Mutating an antibody Fv against a HypC family chaperone

The target is a bacterial HypC/HybG/HupF family hydrogenase formation chaperone.

Target sequence: MCLAIPGQIKKINKDKAEVDFSGIRREISLILVTGAKVGDFVLAHAGIAIAKVDKKDAKEIIKMAGGL

Starting Fv, with heavy and light chains each numbered sequentially: VH: EVQLVESGGGLVQPGGSLRLSCAASGFTSSFNQTNWVRQAPGKGLEWVSYIFLKSKFIYYADSVKGRFTISRDNAKNSLYLQMNSLRAEDTAVYYCARDTYRGTDEGPFQILEYWGQGTLVTVSS VL: DIVMTQSPLSLPVTPGEPASISCRSSQSLLDIFGLKLLDWYLQKPGQSPQLLIYLASNRASGVPDRFSGSGSGTDFTLKISRVEAEDVGVYYCMQDLIGLTFGQGTRLEIK

Here is the predicted structure of the unmutated complex.
């Protein structure tokens, strides 16, 4: 399943990124997304970023997930 | 007090169409992942489709792609499944099911915690 | 694409005796956080599925402590320490790592 809580890219090295999921950082492959930059939010599936999520939506999801 | 209630099931001929609805109550958020899961008579559970992030992400099982359309009305807190080009193998009880987001020290996760009672779809000549 | 295989498919049990159900996945169910994305459901006769165990070993709210889950990687087990008449139904394991896939189900019956 795709993790519905987005993570924020903190560092990029070639086709991989360090992504912060609510304070927990993990290495995520960027091979399926183009133009990803530090500060962007992504959804991950099986350790691979599958979509970028705009900042407004990402913050809304993170806020609501913390209230559940 | 979280409740999911499916409706819209019935008897339909092959090639026909049917629209299922799932009304949700007791939830505090409308962005949670919501699913359709079906169960053919005497058979196991089969995931059909899910939708999340206010309808931005929609996925289907291969067996229903191009024939079924999941949608959501966030203002009414309702989930829909438009089923077209129905086949005998689509005969099943259709459940809606909704996830709950949780956290641990290791990270966030989702569980499919809430299920409706199901609605029966019969596709037969 | 993850295949979930349960055994046994039918499990007749005398009340008061233990029961054990195996679930195997075609690949590891460990996610990027180290969580085990394997859940167990019970479907009692005429009812919808209900969550029993999440993340391989955590009991859902209201589930009696006679139910326990264990396992890692590709091999998981649900145990009932003392079966009661109310435990009759079909037990499903489900993986939540890549899509949603259920096992075939294990029908627990009183003999």
């Amino acid at each position: 399943m795709c993790l519905a809580i987005p993570g924020q890219i903190k560092k990029i090295n070639k086709d991989k990124a360090e992504v912060d999921f609510s304070g927990i950082r993990r290495e995520i492959s960027l091979i399926l997304v183009t133009g990803a930059k530090v500060g962007d939010f992504v959804l991950a599936h099986a350790g691979i970023a599958i979509a970028k999520v705009d900042k407004k939506d990402a913050k809304e999801i993170i806020k609501m997930a913390g209230g559940l | 007090e979280v409740q999911l209630v499916e409706s819209g099931g019935g008897l339909v001929q092959p090639g026909g169409s049917l629209r299922l609805s799932c009304a949700a109550s007791g939830f505090t958020s409308s962005f949670n992942q919501t699913n359709w899961v079906r169960q053919a008579p005497g058979k196991g559970l089969e995931w059909v489709s899910y939708i999340f992030l206010k309808s931005k992400f929609i996925y289907y099982a291969d067996s229903v792609k191009g024939r079924f359309t999941i949608s959501r009305d966030n203002a009414k807190n309702s989930l829909y499944l438009q089923m077209n080009s129905l086949r005998a193998e689509d005969t099943a009880v259709y459940y809606c099911a909704r996830d709950t987001y949780r956290g641990t020290d290791e990270g966030p996760f989702q569980i499919l915690e809430y299920w409706g009672q199901g609605t029966l779809v019969t596709v037969s000549s | 694409d993850i295949v979930m295989t349960q055994s046994p498919l039918s499990l007749p049990v005398t009340p008061g005796e233990p029961a054990s159900i195996s679930c195997r996945s075609s690949q590891s169910l460990l996610d990027i956080f180290g969580l085990k994305l394997l859940d167990w459901y019970l479907q009692k006769p005429g009812q919808s599925p209900q969550l029993l165990i999440y993340l391989a070993s955590n009991r859902a709210s209201g589930v009696p402590d006679r139910f326990s889950g264990s396992g890692s990687g590709t091999d998981f087990t649900l145990k009932i320490s003392r079966v009661e008449a109310e435990d009759v139904g079909v037990y499903y394991c489900m993986q939540d790592l890549i899509g949603l896939t259920f096992g075939q189900g294990t029908r627990l019956e009183i003999k």

Every structure and binding outcome here is computed rather than measured.

The first mutant is heavy p.Gly103Arg, at a CDR-H3 glycine with no consistent target contact. Its predicted interface is likely better than the starting one. The arginine hydrogen bonds to the backbone of target Ser22, so its long reach probably helps. This mutant becomes the reference, the best design so far, on which further mutations are made.

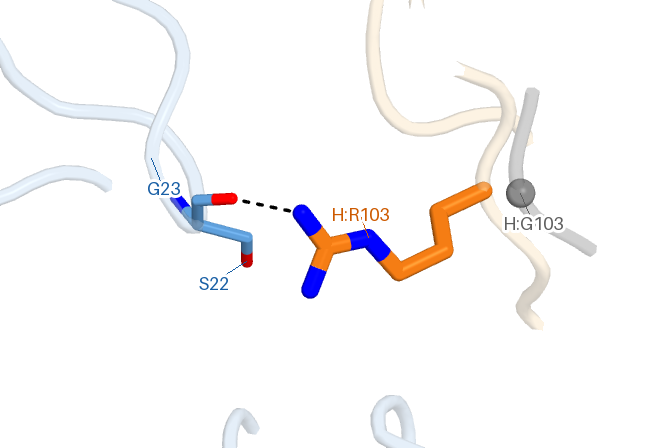
Heavy p.Gly103Arg near target Ser22 and Gly23, with the old residue gray, the new one orange and the target blue. Throughout, dashed lines are the polar contacts of just the one model drawn; the text goes by what most predictions agree on, which may be fewer bonds.

Next, heavy p.Phe31Leu comes with heavy p.Gln110Gly. Phe31 in CDR-H1 lies against target Asp57, Glu60 and Ile61, while Gln110 in CDR-H3 hydrogen bonds to the backbone of target Ala4. Versus the reference, this is predicted to be the weaker binder, and it is dropped. No reliable binding mode emerges. Losing the glutamine may matter, but the mutations cannot be separated.

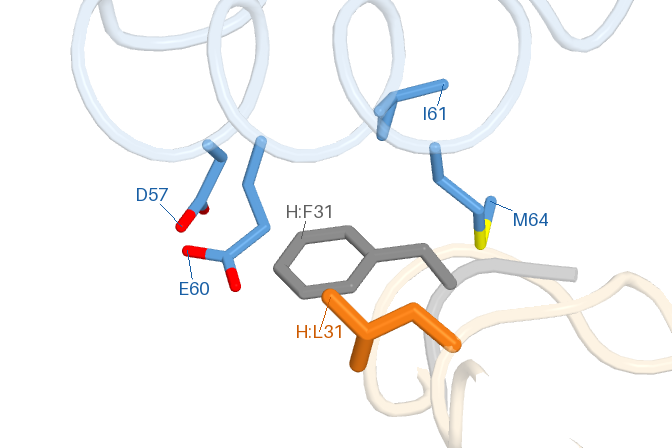
Heavy p.Phe31Leu overlaid on the earlier pose, beside target Asp57, Glu60, Ile61 and Met64.

Heavy p.Gln110Pro changes the same glutamine, alongside light p.Leu97Phe in CDR-L3, where the leucine shares a backbone hydrogen bond with target Met1. Predicted affinity decreases, so the reference stays. The complex is too uncertain to read contacts from. Proline lacks both glutamine's amide and a backbone NH, which could be costly here, though the phenylalanine may contribute.

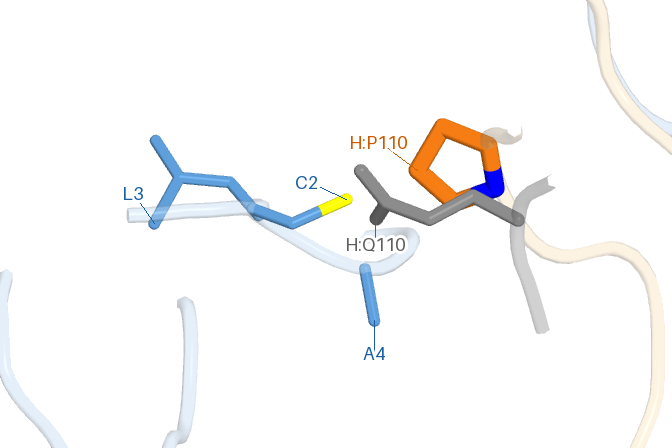
Heavy p.Gln110Pro with target Cys2, Leu3 and Ala4.

Another mutant combines heavy p.Tyr59Ile and p.Tyr101Asn. Tyr59 in CDR-H2 only grazes target Ile50, whereas Tyr101 in CDR-H3 sits among target Ala4, Ile5, Ile61, Met64 and Ala65. This variant is expected to lose a great deal of affinity and is discarded. Its placement is uncertain, but a small, polar asparagine would plausibly cover that hydrophobic patch poorly.

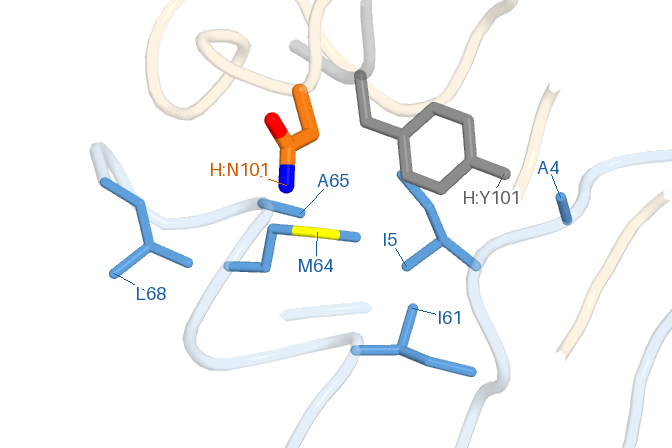
Heavy p.Tyr101Asn overlaid on the earlier pose, among target Ala4, Ile5, Ile61, Met64 and Ala65.

Light p.Phe33Ile replaces a CDR-L1 ring that touches target Leu3, Phe21, Ile24 and Arg26. With this mutation, affinity is predicted to fall, so phenylalanine stays. Isoleucine merely brushes target Arg26, and the heavy chain loses contacts with target Ala4, Val53 and Met64. Hydrophobicity alone seems insufficient without the ring's breadth.

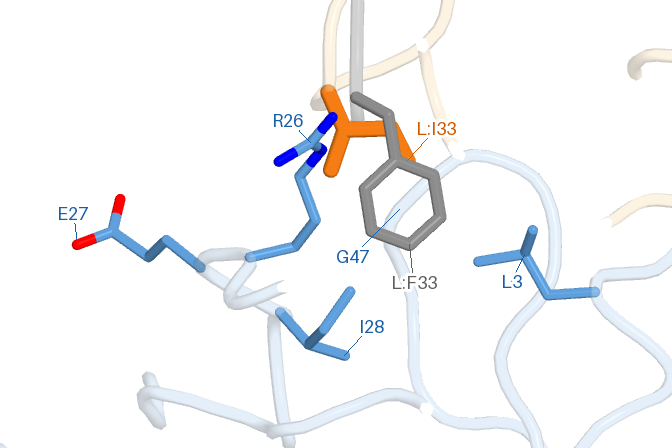
Light p.Phe33Ile near target Leu3, Arg26 and Ile28, with the old binder overlaid on the new pose.

Light p.Leu35Tyr alters a CDR-L1 residue with no stable target contact. The computed call is that binding is about flat, and the mutation is not kept. Tyrosine does not engage the target either, which probably explains the tolerance, although heavy Tyr101 loses touch with target Met64.

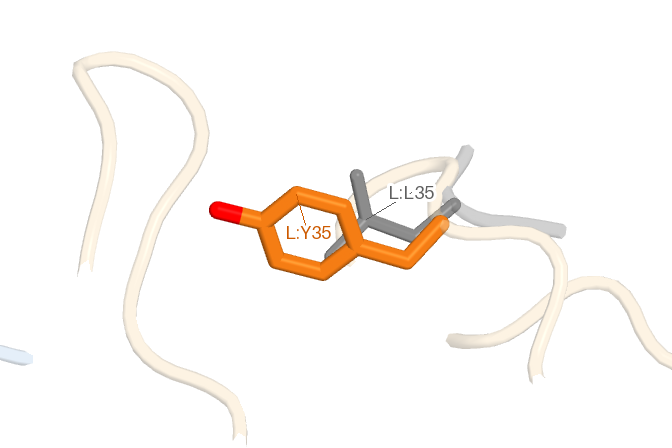
Light p.Leu35Tyr, with no target residue close enough to draw.

Heavy p.Phe31Leu is now paired with light p.Ile32Leu. The phenylalanine rests on target Asp57, Glu60 and Ile61, and the CDR-L1 isoleucine's backbone hydrogen bonds to target Arg26. The modelled interface is likely worse, and the reference stands. Heavy Leu31 keeps only target Glu60, while light Leu32 trades the hydrogen bond for contact with target Gly47. Heavy Phe52 gains target Leu3 and Ile61, but both it and heavy Gln110 release target Ala4. The lost hydrogen bonds may outweigh the new packing.

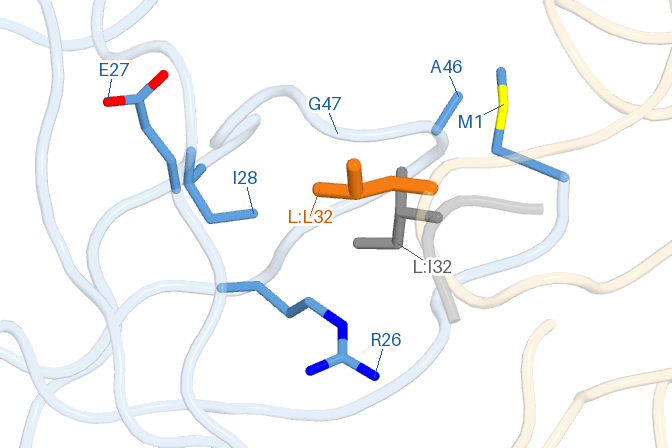
Light p.Ile32Leu with target Arg26, Ile28, Ala46 and Gly47.

Light p.Leu97Glu puts a charge on the residue whose backbone pairs with target Met1. Versus the reference, it is predicted to bind about equally well, and leucine is retained. Glutamate makes the same hydrogen bond, presumably because that bond needs only main-chain atoms.

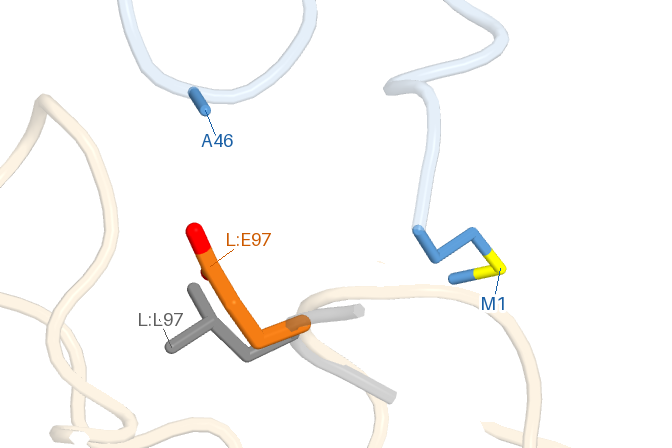
Light p.Leu97Glu with target Met1 and Ala46.

Heavy p.Tyr101Arg and p.Asp105Gly both alter CDR-H3. The tyrosine bridges target Ala4 and Ile5 to the helix bearing Ile61, Met64 and Ala65, while the aspartate skims target Ile24. Computed affinity decreases, and neither is kept. Arg101 hydrogen bonds to the backbone of target Ala4 and retains Met64 and Ala65, but loses both isoleucines. Gly105 still skims target Ile24, and heavy Phe52 and Gln110 lose target Ala4. As with asparagine, a polar replacement seems a poor substitute for the ring.

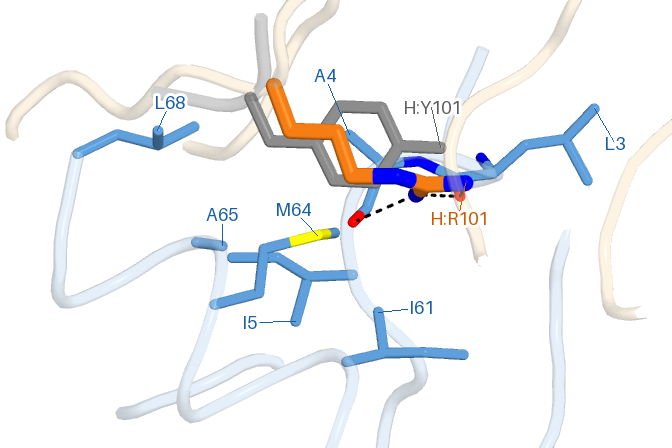
Heavy p.Tyr101Arg among target Ala4, Ile5, Ile61, Met64 and Ala65.

In CDR-H2, heavy p.Phe52Ala and p.Leu53Phe move a ring along by one position. Phe52 contacts target Cys2, Ala4 and Leu43, and Leu53 contacts target Val53 and Ile61. The variant is expected to lose affinity and is set aside. Ala52 scarcely reaches target Leu3, while Phe53 meets target Leu43 and Ile61. Heavy Phe31 loses target Asp57, and heavy Gln110 its hydrogen bond. The relocated ring apparently cannot replace the packing near the target's N-terminus.

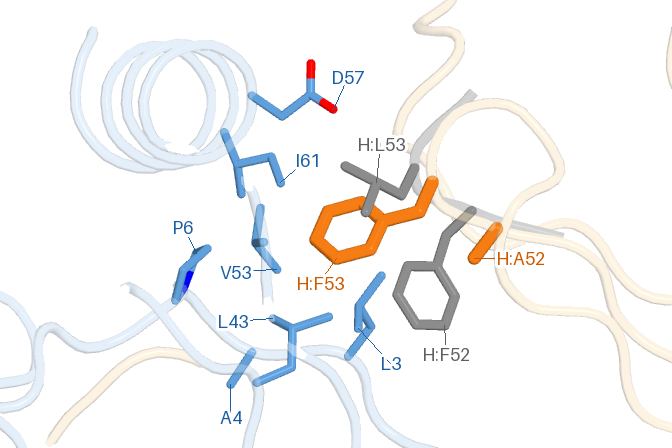
Heavy p.Phe52Ala and p.Leu53Phe with target Leu3, Ala4, Leu43, Val53 and Ile61.

Heavy p.Phe27Trp enlarges a CDR-H1 ring resting on target Met64. With this change, predicted affinity stays roughly put, as does the reference. Tryptophan touches the same methionine, so the extra bulk seems to add nothing.

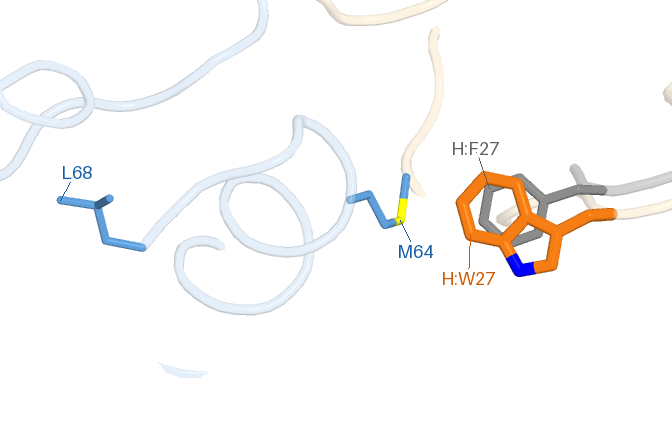
Heavy p.Phe27Trp with target Met64 and Leu68.

Heavy p.Phe31Leu is next combined with heavy p.Pro108Ala. Phe31 touches target Asp57, Glu60 and Ile61, and Pro108 in CDR-H3 touches target Phe21. The predicted interface is likely better, and both mutations enter the reference. The pose shifts: Leu31 keeps the same partners, while Ala108 lies against target Ile5 and forms a backbone hydrogen bond with it. Heavy Gln33 gains a bond to the backbone of target Met1, heavy Phe52 swaps target Ala4 and Leu43 for Leu3 and Ile50, and heavy Leu53 leaves target Ile61. Alanine has the backbone NH that proline lacks, a plausible explanation, although neither mutation is tested alone.

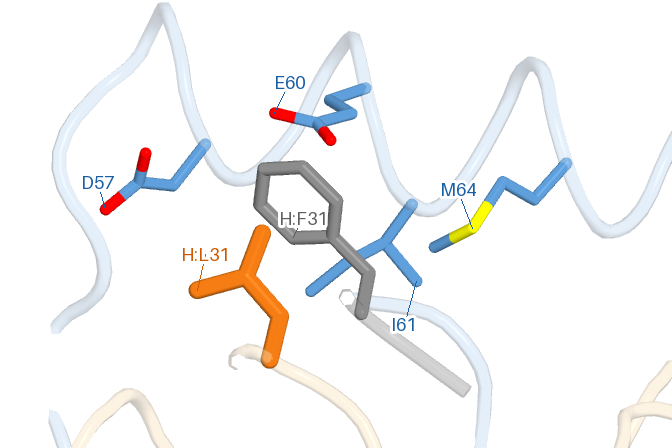
Heavy p.Phe31Leu with target Asp57, Glu60, Ile61 and Met64.

Heavy p.Gln110Gly is then tried with light p.Asp96Ser. Gln110 now pairs backbone to backbone with target Leu3, while Asp96 in CDR-L3 contacts target Met1 and Cys2 and hydrogen bonds to their backbone. The computed interface is likely far worse, so both are dropped. Gly110 only grazes target Cys2, and Ser96 touches it without those hydrogen bonds. Heavy Tyr50 gains a bond to target Met1, but heavy Tyr101 trades target Ile5 for Met64 and other packing is lost. Glycine's flexibility may loosen the backbone pairing, though serine could share the blame.

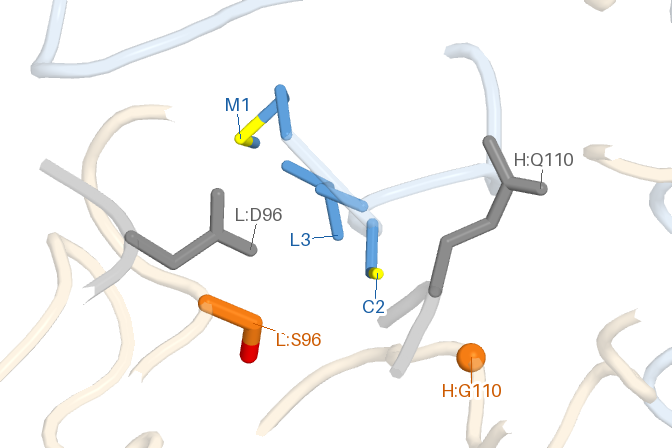
Heavy p.Gln110Gly and light p.Asp96Ser with target Met1, Cys2 and Leu3.

Light p.Phe33Asp replaces the ring now lying on target Phe21, Arg26 and Ile28. Versus the reference, this is predicted to be a much weaker binder, and it is rejected. There is no trustworthy pose to inspect. Together with the isoleucine mutant, it suggests that this patch favors a broad aromatic surface, even though the target arginine might seem to invite an acid.

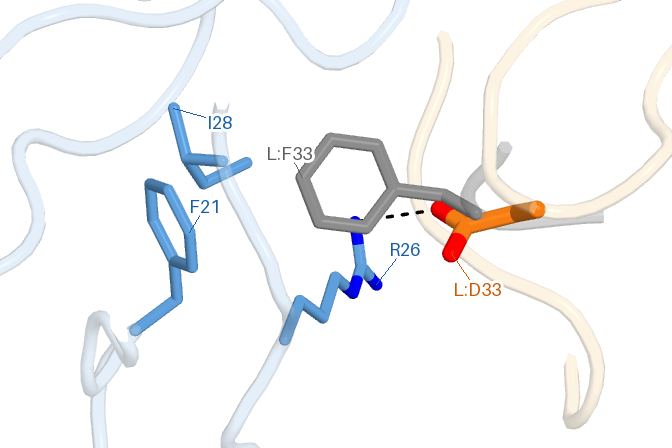
Light p.Phe33Asp with target Phe21, Arg26 and Ile28.

Light p.Asp96Lys and p.Ile98Phe both alter CDR-L3. The aspartate holds target Met1 and Cys2, while the isoleucine has no persistent contact. Predicted affinity increases, and both are carried forward. Lys96 lies against the same target residues without the aspartate's hydrogen bonds, and Phe98 finds no steady partner. Heavy Tyr50 gains a bond to the backbone of target Met1, and heavy Phe52 and Gln110 gain packing with target Leu43 and Leu3, respectively, while CDR-H1 sheds some contacts. The local contacts do not explain the gain, which may be indirect.

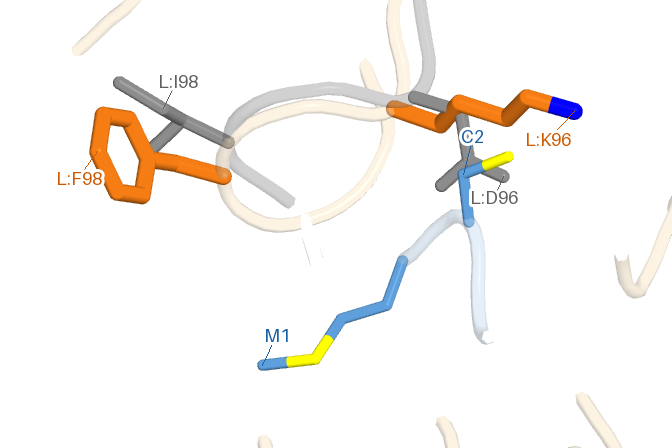
Light p.Asp96Lys and p.Ile98Phe with target Met1 and Cys2.

Heavy p.Gly107Pro changes a CDR-H3 glycine in glancing contact with target Ile24. This variant is expected to lose much of its affinity, so glycine stays. No dependable complex is modelled. Proline restricts the backbone and may prevent neighboring heavy Ala108 from pairing with target Ile5.

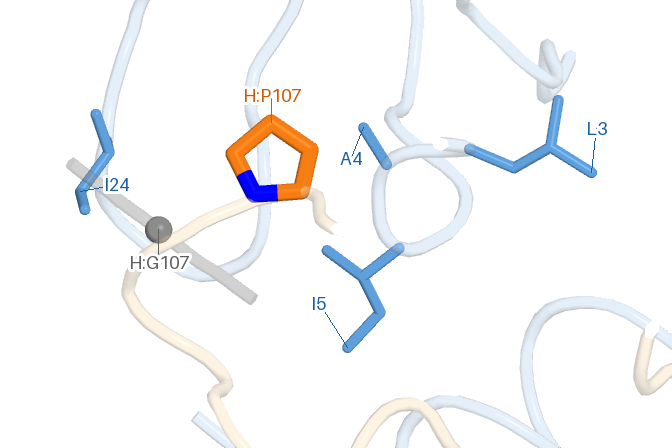
Heavy p.Gly107Pro overlaid on the earlier pose, near target Leu3, Ala4, Ile5 and Ile24.

Heavy p.Asp105Gly and p.Gly107Pro together replace residues that each just brush target Ile24. With both, affinity is predicted to fall sharply, and the reference holds. The binding mode is again unresolved. A glycine nearby apparently cannot offset the proline.

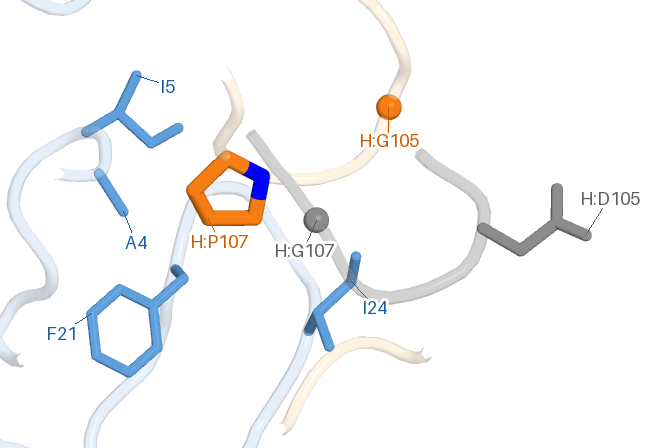
Heavy p.Asp105Gly and p.Gly107Pro with target Ala4, Ile5, Phe21 and Ile24.

The best design overall carries heavy p.Phe31Leu, p.Gly103Arg and p.Pro108Ala with light p.Asp96Lys and p.Ile98Phe. It is predicted to bind far better than the start, and its interface is modelled confidently.

Final Fv: VH: EVQLVESGGGLVQPGGSLRLSCAASGFTSSLNQTNWVRQAPGKGLEWVSYIFLKSKFIYYADSVKGRFTISRDNAKNSLYLQMNSLRAEDTAVYYCARDTYRRTDEGAFQILEYWGQGTLVTVSS VL: DIVMTQSPLSLPVTPGEPASISCRSSQSLLDIFGLKLLDWYLQKPGQSPQLLIYLASNRASGVPDRFSGSGSGTDFTLKISRVEAEDVGVYYCMQKLFGLTFGQGTRLEIK

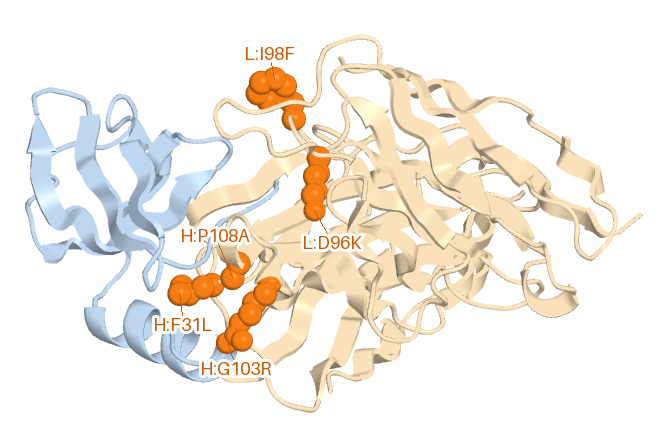
The final complex, with the target pale blue, the binder pale orange and the mutated side chains as orange spheres.

The predictions favor a binder that grips the target's N-terminal backbone. Heavy Ala108 and Gln110 pair with target Ile5 and Leu3, while the polar side chains of heavy Gln33 and Tyr50 bond to target Met1. Long side chains suit light position 96, where lysine lies against target Met1 and Cys2, and heavy position 103, where arginine ends up reaching the backbone of target Ala65.

Around those bonds, they favor aromatic rings: heavy Phe52 on target Met1, Leu3, Leu43 and Ile50, heavy Tyr101 on target Ala4, Ile5 and Ile61, and light Phe33 on target Arg26, Ile28 and Gly47. Of these, only light Phe33 is tested alone. Heavy position 27 and light positions 35 and 97 tolerate the changes tried. The predictions argue against swapping the key rings for smaller or charged residues, against proline at heavy position 107, and, from paired mutations only, against glycine or proline at heavy position 110.